# Reshaping a nanobody against ClpS

The surface our nanobody covers is formed by two helices and the loops beside them: a patch of hydrophobic side chains with charged residues around its rim. It belongs to ClpS, the ATP-dependent Clp protease adapter from Mycoplana. Every structure and outcome we discuss is computed, with the modelled interface as the basis for comparison, and none is measured.

The target sequence: MSNKDTAVSPKAAAKLQRPRLYKVILINDDYTPREFVILVLRAVFRMSEDAGYRVMMTAHKMGTCVVVVCARDIAETKATEAVDLAKEAGFPLLFTTEPEG

The starting nanobody: DVQLVESGGGLVQPGGSLRLSCAASGDISLIYEMGWYRQAPGKQRELVATINLDGNTTYADSVKGRFTISRDNAKNTVYLQMNSLRPEDTAVYYCNAKGLTTRRGVVDYWGQGTLVTVSS

Backbone model:
């Protein structure tokens, strides 16, 4: 039953915008050791070892795997952290970001 | 932090053998590579052998065919089997571990070293 009978100050109309979510995507390569990929997934994306294994194996089999979907700033930060850690360790492991949808 | 403790060094005759051990303890969950380096007096520290989490190994050319690195995951221990030892293998041998951190990137951890002397 809606409110109907009393003068009410209107709330300002909310500008409702949902932030666009972004995927972080692991790209398979032939040079990065499999267990190192899992360590990066655990260190940067806080995955369990089992979840990291499944993501690594999906990327190995399919060429890529979505790691996480989150806000743009977080996705870009974590992808950059992961790429930078791998580069410092001497591996070409790549994570990219793209909009979901 | 990671702590590395070497053992197994000593005096050995040319042609002899030694087995070095390195036990790792502490926050070892993000270690992705372990290995052995050596430093002879007046020389730069040089790589001897590495082993990664997948079990893949690398060796310096000077030790290939004579030295074998291996790992016991249950004990978090890495070994260096040194066969056919030569006087030029005389050095302090250091265990190394490489780990991931998000604050400092890749970090190297080092043991205190164990002396190997190959002499008549």
């Amino acid at each position: 039953m809606s409110n109907k009978d009393t003068a009410v100050s209107p709330k300002a109309a909310a500008k409702l915008q949902r932030p666009r979510l972004y995927k972080v995507i692991l790209i398979n390569d032939d040079y990065t050791p499999r267990e190192f990929v899992i360590l990066v997934l655990r260190a940067v994306f806080r995955m369990s070892e089992d979840a990291g294994y499944r993501v690594m194996m999906t990327a190995h089999k399919m060429g890529t795997c979505v790691v996480v979907v989150c806000a743009r700033d977080i996705a870009e930060t974590k992808a950059t952290e992961a790429v930078d850690l791998a580069k410092e360790a001497g591996f070409p492991l790549l994570f990219t970001t793209e909009p979901e949808g | 932090d990671v702590q590395l403790v070497e053992s197994g060094g000593g005096l050995v005759q040319p042609g002899g053998s030694l087995r070095l051990s390195c036990a790792a303890s502490g926050d070892i969950s993000l270690i992705y590579e372990m290995g052995w380096y050596r430093q002879a007096p007046g020389k730069q520290r040089e790589l001897v052998a590495t082993i990664n989490l997948d079990g893949n190994t690398t060796y310096a050319d000077s030790v290939k065919g004579r030295f074998t690195i291996s790992r016991d995951n249950a004990k978090n221990t890495v070994y260096l089997q040194m066969n056919s030892l030569r006087p030029e293998d005389t050095a302090v041998y250091y265990c190394n571990a490489k780990g991931l951190t998000t604050r400092r990137g890749v970090v190297d951890y080092w043991g205190q070293g164990t002396l190997v002397t190959v002499s008549s």

Numbering runs sequentially along each chain, without an antibody numbering scheme.

At the start, the binder's CDR1 places Ser29 at the target's Arg42, Leu30 on Ala43, and Tyr32 on Phe36 and Ala89. In CDR2, Leu53 lies against the target's Glu35 and Leu39, with Asp54 beside Pro33 and Glu35. CDR3 sets Leu100 on the target's Phe36, Leu39 and Val40, and Val106 on Glu88 and Ala89.

All changes are to the binder. Each mutant is made from the best design so far, the incumbent, and compared with it.

## Thr101→Ser

Thr101→Ser is predicted to strengthen binding greatly, and becomes the incumbent. Either side chain at this CDR3 position only grazes the target's Leu85, so the differences lie elsewhere. The binder's Thr102 now rests on Ala43 and Val44, its Leu30 reaches Leu39, and its Asp54 is no longer close to the like charge of Glu35. Removing a methyl group may let the loop settle more comfortably.

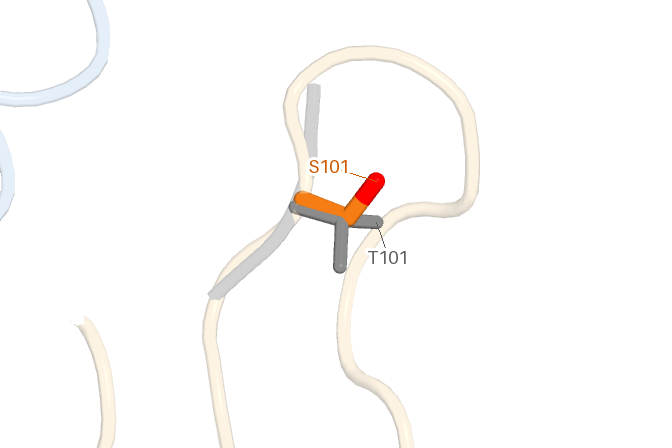
Thr101→Ser, with the old side chain gray and the new one orange; target residues, blue in these close-ups, are too distant to appear here. Each close-up shows one of several predicted models, with close polar atoms joined by dashes; a bond that most other predictions lack is treated as absent in the text.

## Thr102→Ala

With Thr102→Ala, the mutant ranks far lower. Threonine in CDR3 lies against the target's Ala43, Val44 and Glu81, whereas alanine only brushes Ala43 and Glu81. The binder's Leu30 also leaves Leu39, and its Asp54 loses a hydrogen bond to the Glu35 backbone. In this version of the loop, threonine appears to help seat the binder, and we keep it.

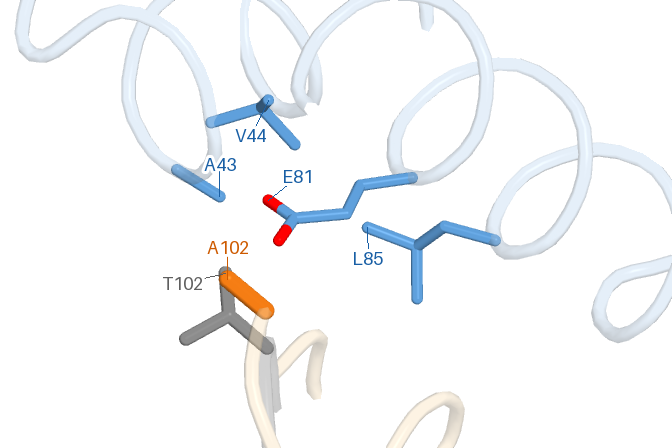
Thr102→Ala beside the target's Ala43, Val44, Glu81 and Leu85.

## Asn56→Arg + Thr58→Lys

The pair Asn56→Arg + Thr58→Lys scores below the incumbent and is dropped. Neither CDR2 position has a lasting contact with ClpS, before or after. The mutant adds positive charge, but the contacts do not explain the decline.

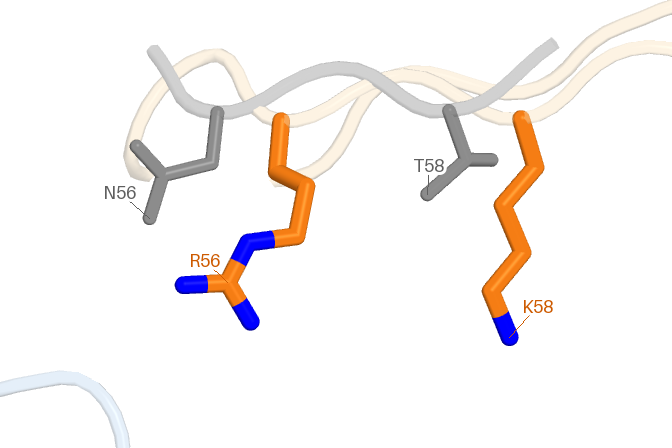
Asn56→Arg + Thr58→Lys, with no target residue near enough to draw.

## Glu33→Ser

Glu33→Ser is predicted to weaken binding, so the glutamate stays. This CDR1 residue makes no consistent contact with the target in either form. It might support the binder's own loops, but the interface offers no direct explanation.

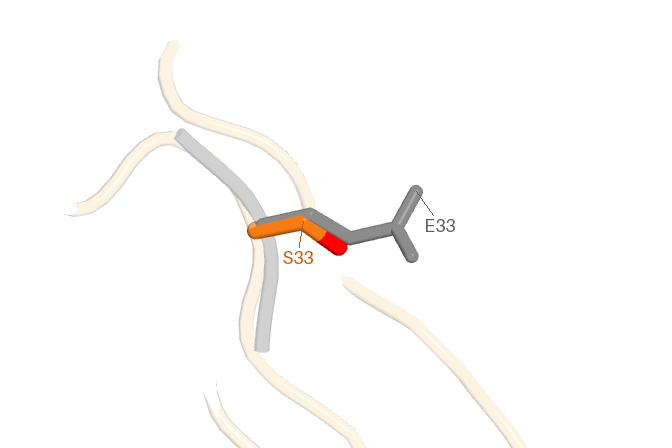
Glu33→Ser, with no target residue within drawing distance.

## Leu30→Ile + Leu100→Asp

Leu30→Ile + Leu100→Asp ranks far below the incumbent, and the model cannot place it reliably on ClpS. In the incumbent, Leu30 covers the target's Leu39 and Ala43, while Leu100 sits among Phe36, Leu39, Val40 and Leu85. Burying a carboxylate among such side chains is usually costly, which makes aspartate the likelier culprit, though we cannot separate it from the isoleucine.

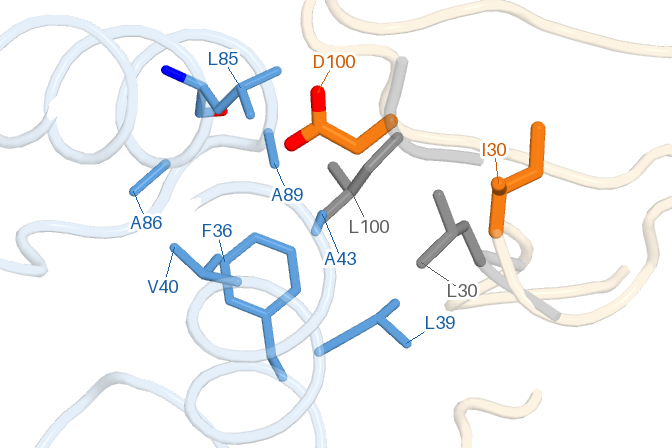
Leu30→Ile + Leu100→Asp laid onto the earlier pose, with target residues including Phe36, Leu39, Val40, Ala43 and Leu85.

## Ile31→Gly

For Ile31→Gly, predicted binding is much weaker, and no dependable pose emerges. Isoleucine makes only glancing contact with the target's Leu39, too little to account for this. Since glycine removes the side chain and frees the backbone, a reasonable inference is that Ile31 holds CDR1 in shape for its neighbours, Leu30 and Tyr32.

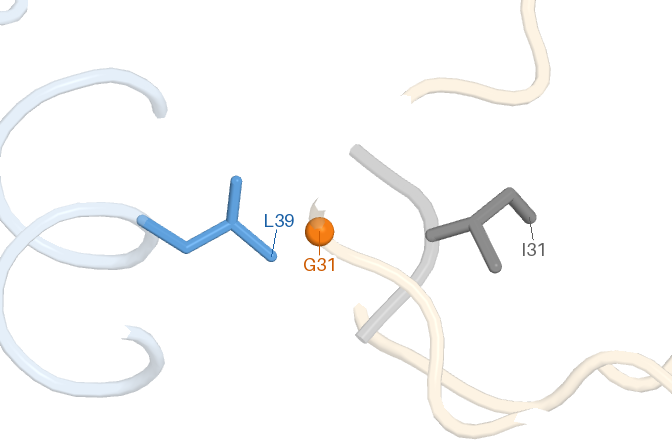
Ile31→Gly laid onto the earlier pose, near the target's Leu39.

## Leu53→Pro + Leu100→Phe + Ser101→Thr

The combination Leu53→Pro + Leu100→Phe + Ser101→Thr scores far below the incumbent, with its placement uncertain. Proline replaces a CDR2 leucine lying on the target's Glu35 and restricts the backbone. Phenylalanine brings a rigid ring to the hydrophobic patch around Phe36 and Val40, where it may not fit. Threonine, near Leu85, undoes our earlier gain. Any of these could contribute.

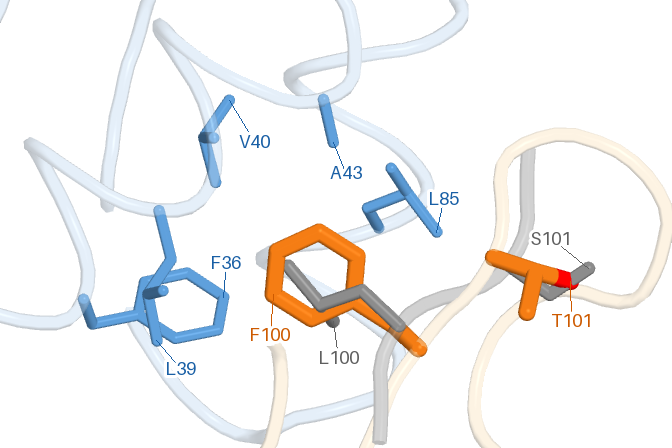
Leu100→Phe + Ser101→Thr with the target's Phe36, Leu39, Val40, Ala43 and Leu85.

## Asn52→Arg + Leu53→Val + Arg103→Thr

Asn52→Arg + Leu53→Val + Arg103→Thr ranks higher and takes over as the incumbent. In CDR2, Asn52 only skims the target's Pro33, but arginine extends to Phe91, and its long, flat-tipped side chain is a natural partner for an aromatic ring. Valine keeps leucine's contact with Glu35, while the binder's Asp54 gives up its packing and hydrogen bond there. CDR3 position 103 has no stable contact either way. The Phe91 contact is an appealing explanation, but the gain belongs to the set.

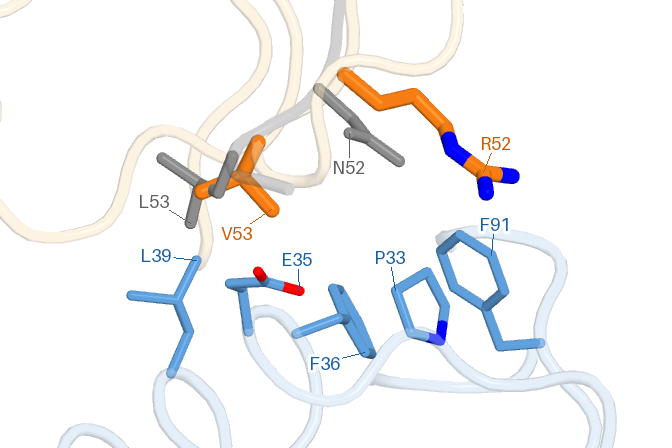
Asn52→Arg + Leu53→Val with the target's Pro33, Glu35, Phe36, Leu39 and Phe91.

## Asp54→Arg + Val106→Ile

Together, Asp54→Arg + Val106→Ile sharply weaken predicted binding and leave no trustworthy pose. The incumbent's Asp54 rests on the target's Pro33, and its Val106 lies on Glu88 and Ala89, with a backbone hydrogen bond to Glu88. Arginine reverses a charge close to the binder's new Arg52, and isoleucine adds bulk to what may be a snug fit. We cannot tell which matters more.

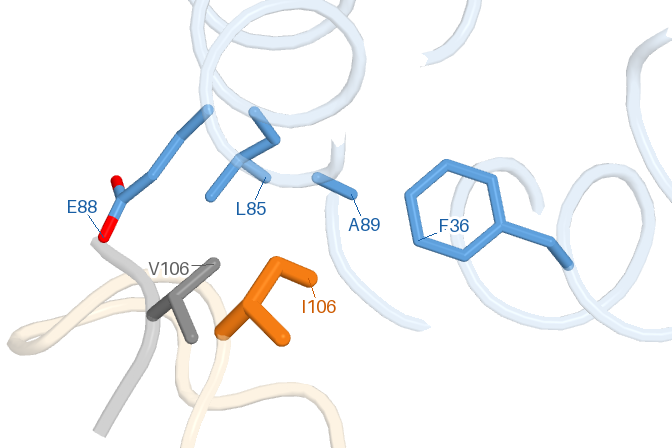
Val106→Ile beside the target's Phe36, Leu85, Glu88 and Ala89.

## Ser29→Pro

Ser29→Pro lands far lower in the ranking. Serine's backbone hydrogen bond to the target's Arg42 disappears, proline finds no regular contact in its place, and the binder's Leu100 slips off Leu85. Proline lacks an amide hydrogen and limits backbone angles, so it may disturb how CDR1 meets the helix.

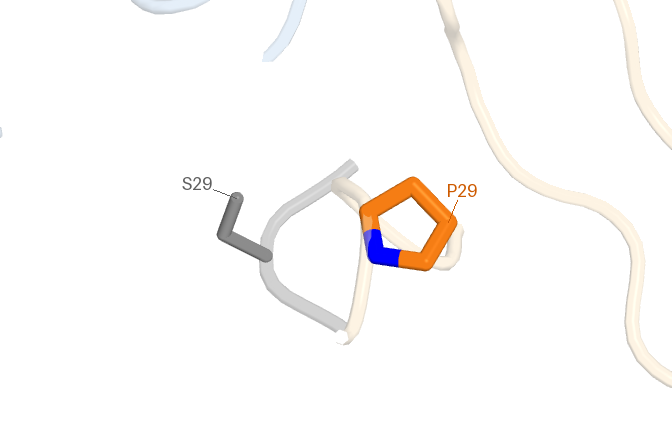
Ser29→Pro, with the old binder laid onto the new pose and no target residue close enough to show.

## Ser29→Glu + Tyr32→Trp

The mutant carrying Ser29→Glu + Tyr32→Trp scores well below the incumbent, a large drop. Glutamate keeps the backbone hydrogen bond to the target's Arg42, lies against it and adds a salt bridge. Tryptophan retains tyrosine's contacts with Phe36 and Ala89 but loses Phe91, and the binder's Leu100 again leaves Leu85. The larger ring may shift the packing, though neither change is isolated. An added salt bridge does not guarantee a better design.

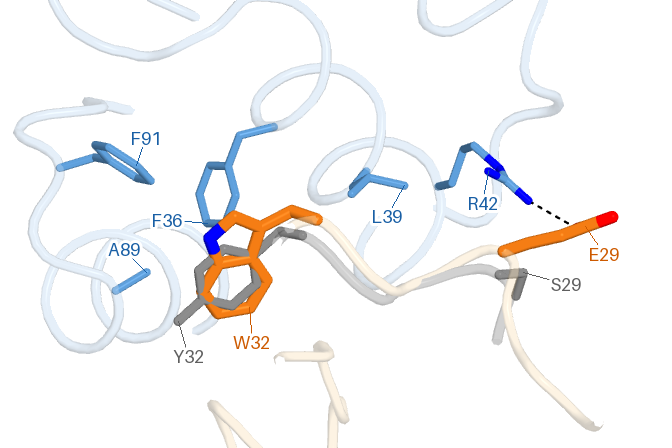
Ser29→Glu + Tyr32→Trp with the target's Phe36, Leu39, Arg42, Ala89 and Phe91.

## Leu30→Ala

Trimming CDR1 with Leu30→Ala is predicted to weaken binding substantially. Leucine rests on the target's Ala43, whereas alanine manages only a faint touch on Leu39. This stretch of helix seems to need a hydrophobic side chain long enough to cover it.

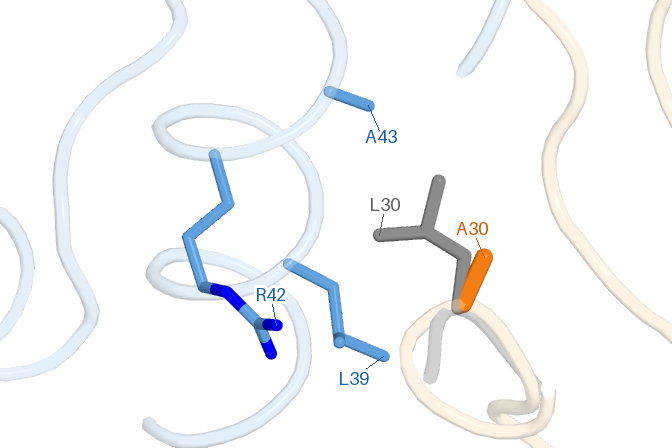
Leu30→Ala near the target's Leu39, Arg42 and Ala43.

## Ser29→Leu

Ser29→Leu also ranks far lower. The backbone hydrogen bond to the target's Arg42 is lost, and leucine merely brushes Leu39 and Arg42 in return. Proline, glutamate and leucine have now all appeared here in lower-ranked mutants. That suggests a small serine suits this polar rim, although glutamate was never tried alone.

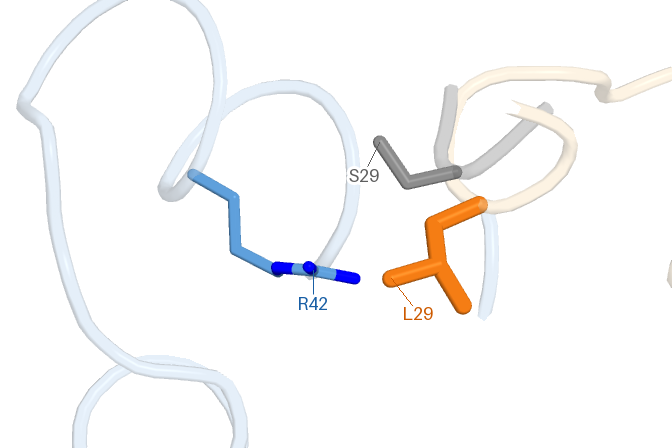
Ser29→Leu next to the target's Arg42.

## Val53→Leu

Restoring the original residue with Val53→Leu puts the mutant far below the incumbent. Yet leucine keeps valine's contact with the target's Glu35 and adds Leu39, so the contacts do not explain the loss. This single change does show that valine is favored in the present background, perhaps because its compact shape suits a loop that now carries Arg52.

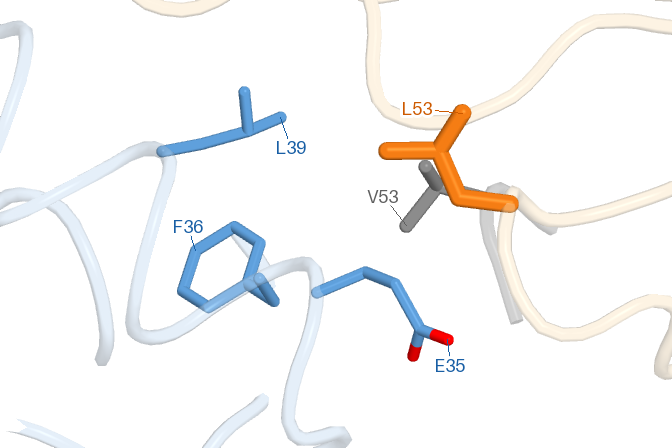
Val53→Leu with the target's Glu35, Phe36 and Leu39.

## Gly99→Ser + Thr102→Ala

Gly99→Ser + Thr102→Ala scores above the incumbent and replaces it. Position 99 in CDR3 has no sustained contact with ClpS as either residue. At 102, threonine covers the target's Ala43 and Val44, and alanine keeps only Val44.

Recall that Thr102→Ala alone ranked far lower in an earlier background. Serine may restrain the loop so that alanine suffices, or the changes adopted since may have altered the fit. The contacts cannot decide, but the value of a residue here evidently depends on its surroundings.

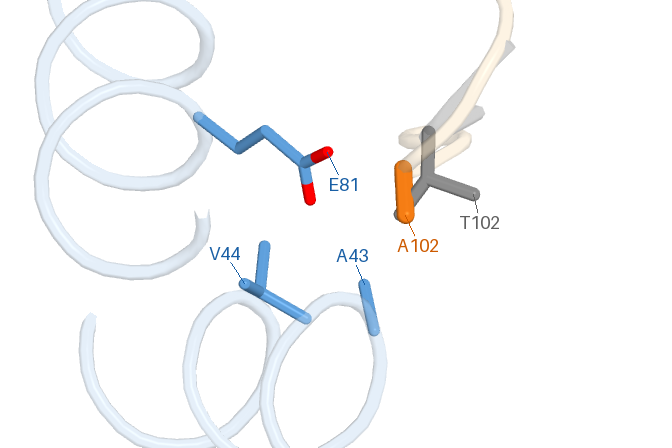
Thr102→Ala beside the target's Ala43, Val44 and Glu81.

## Ile31→Val + Gly105→Val + Val106→Met

With Ile31→Val + Gly105→Val + Val106→Met, predicted binding falls steeply and the model finds no convincing pose. In the incumbent, Ile31 grazes the target's Leu39, Gly105 skims Leu85 and Glu88, and Val106 holds Glu88 and Ala89. Enlarging adjacent CDR3 residues could crowd that helix, while shortening Ile31 could loosen CDR1. The blame cannot be assigned to one change.

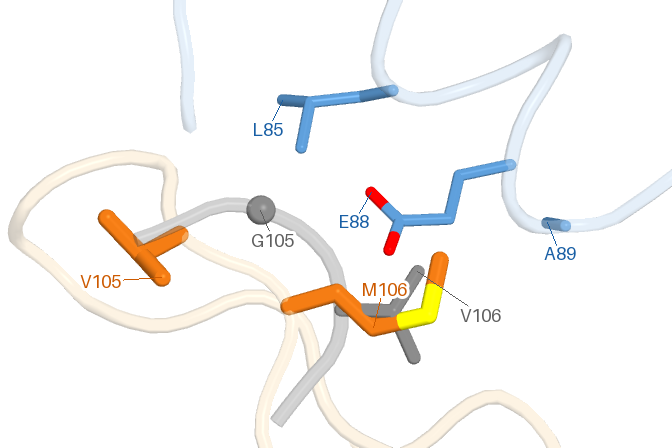
Gly105→Val + Val106→Met facing the target's Leu85, Glu88 and Ala89.

## Ala102→Lys

Ala102→Lys ranks lower, so alanine stays. Lysine gives up the contact with the target's Val44 and brings its positive charge close to Arg46. Lost packing and repulsion together plausibly explain why this spot does better with a small, neutral residue.

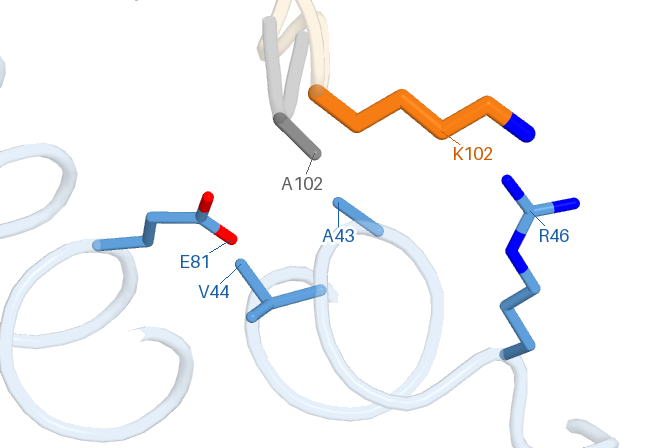
Ala102→Lys among the target's Ala43, Val44, Arg46 and Glu81.

## Leu30→Lys + Leu100→Glu + Ser101→Arg

Leu30→Lys + Leu100→Glu + Ser101→Arg scores far below the incumbent and cannot be positioned with confidence. Lysine replaces a leucine lying on the target's Leu39, Arg42 and Ala43. Glutamate replaces the leucine amid Phe36, Leu39, Val40 and Leu85, and arginine adds bulk where serine just reaches Leu85. So much charge on a largely hydrophobic surface is probably unfavorable, though the individual costs are unknown.

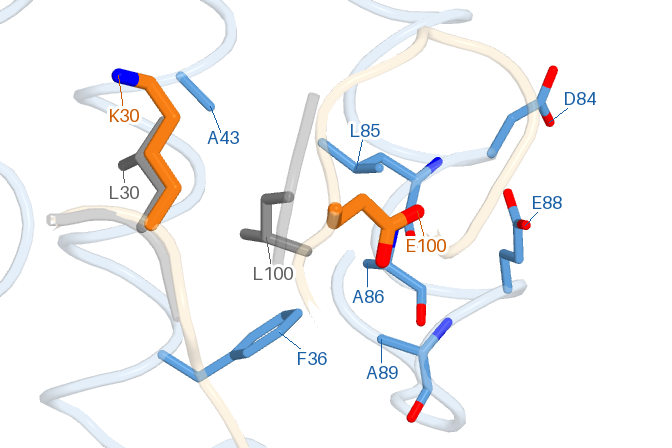
Leu30→Lys + Leu100→Glu laid onto the earlier pose, with target residues including Phe36, Ala43, Leu85, Glu88 and Ala89.

## The resulting design

The best design overall is the incumbent established by Gly99→Ser + Thr102→Ala. Relative to the start, it carries Asn52→Arg + Leu53→Val + Gly99→Ser + Thr101→Ser + Thr102→Ala + Arg103→Thr. It ranks far higher than the starting nanobody, and its interface is predicted with confidence.

Its sequence: DVQLVESGGGLVQPGGSLRLSCAASGDISLIYEMGWYRQAPGKQRELVATIRVDGNTTYADSVKGRFTISRDNAKNTVYLQMNSLRPEDTAVYYCNAKSLSATRGVVDYWGQGTLVTVSS

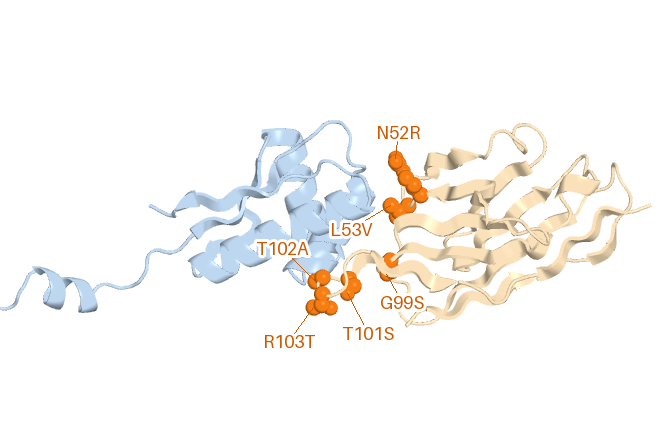
The whole final complex, with ClpS pale blue, the binder pale orange and the side chains that differ from the start as orange spheres.

## What ClpS wants from a binder

The predictions favor a hydrophobic centre. The binder's Leu100 covers the target's Phe36, Leu39, Val40 and Leu85, and its Leu30 covers Leu39, Arg42 and Ala43. Beside them, the Tyr32 ring lies on Phe36 and Ala89, and compact Val106 meets Glu88 and Ala89. Positions 32, 100 and 106 were only changed in combinations, so their exact requirements are less certain.

Around that centre, the models mostly prefer modest side chains: Ser29 with its backbone bond to the target's Arg42, Val53 on Glu35 and Leu39, Asp54 on Pro33, and serine at 101. Position 102 suits a small neutral residue against Val44, with the choice of threonine or alanine depending on context. The binder's Arg52 is the long exception, reaching the target's Phe91.

The predictions argue against charge on the hydrophobic patch, lysine near the target's Arg46, shrinking Leu30, and proline or extra bulk at 29. They also favor keeping the binder's Ile31 and Glu33, which have little direct contact with ClpS but may hold CDR1 in the shape this surface needs.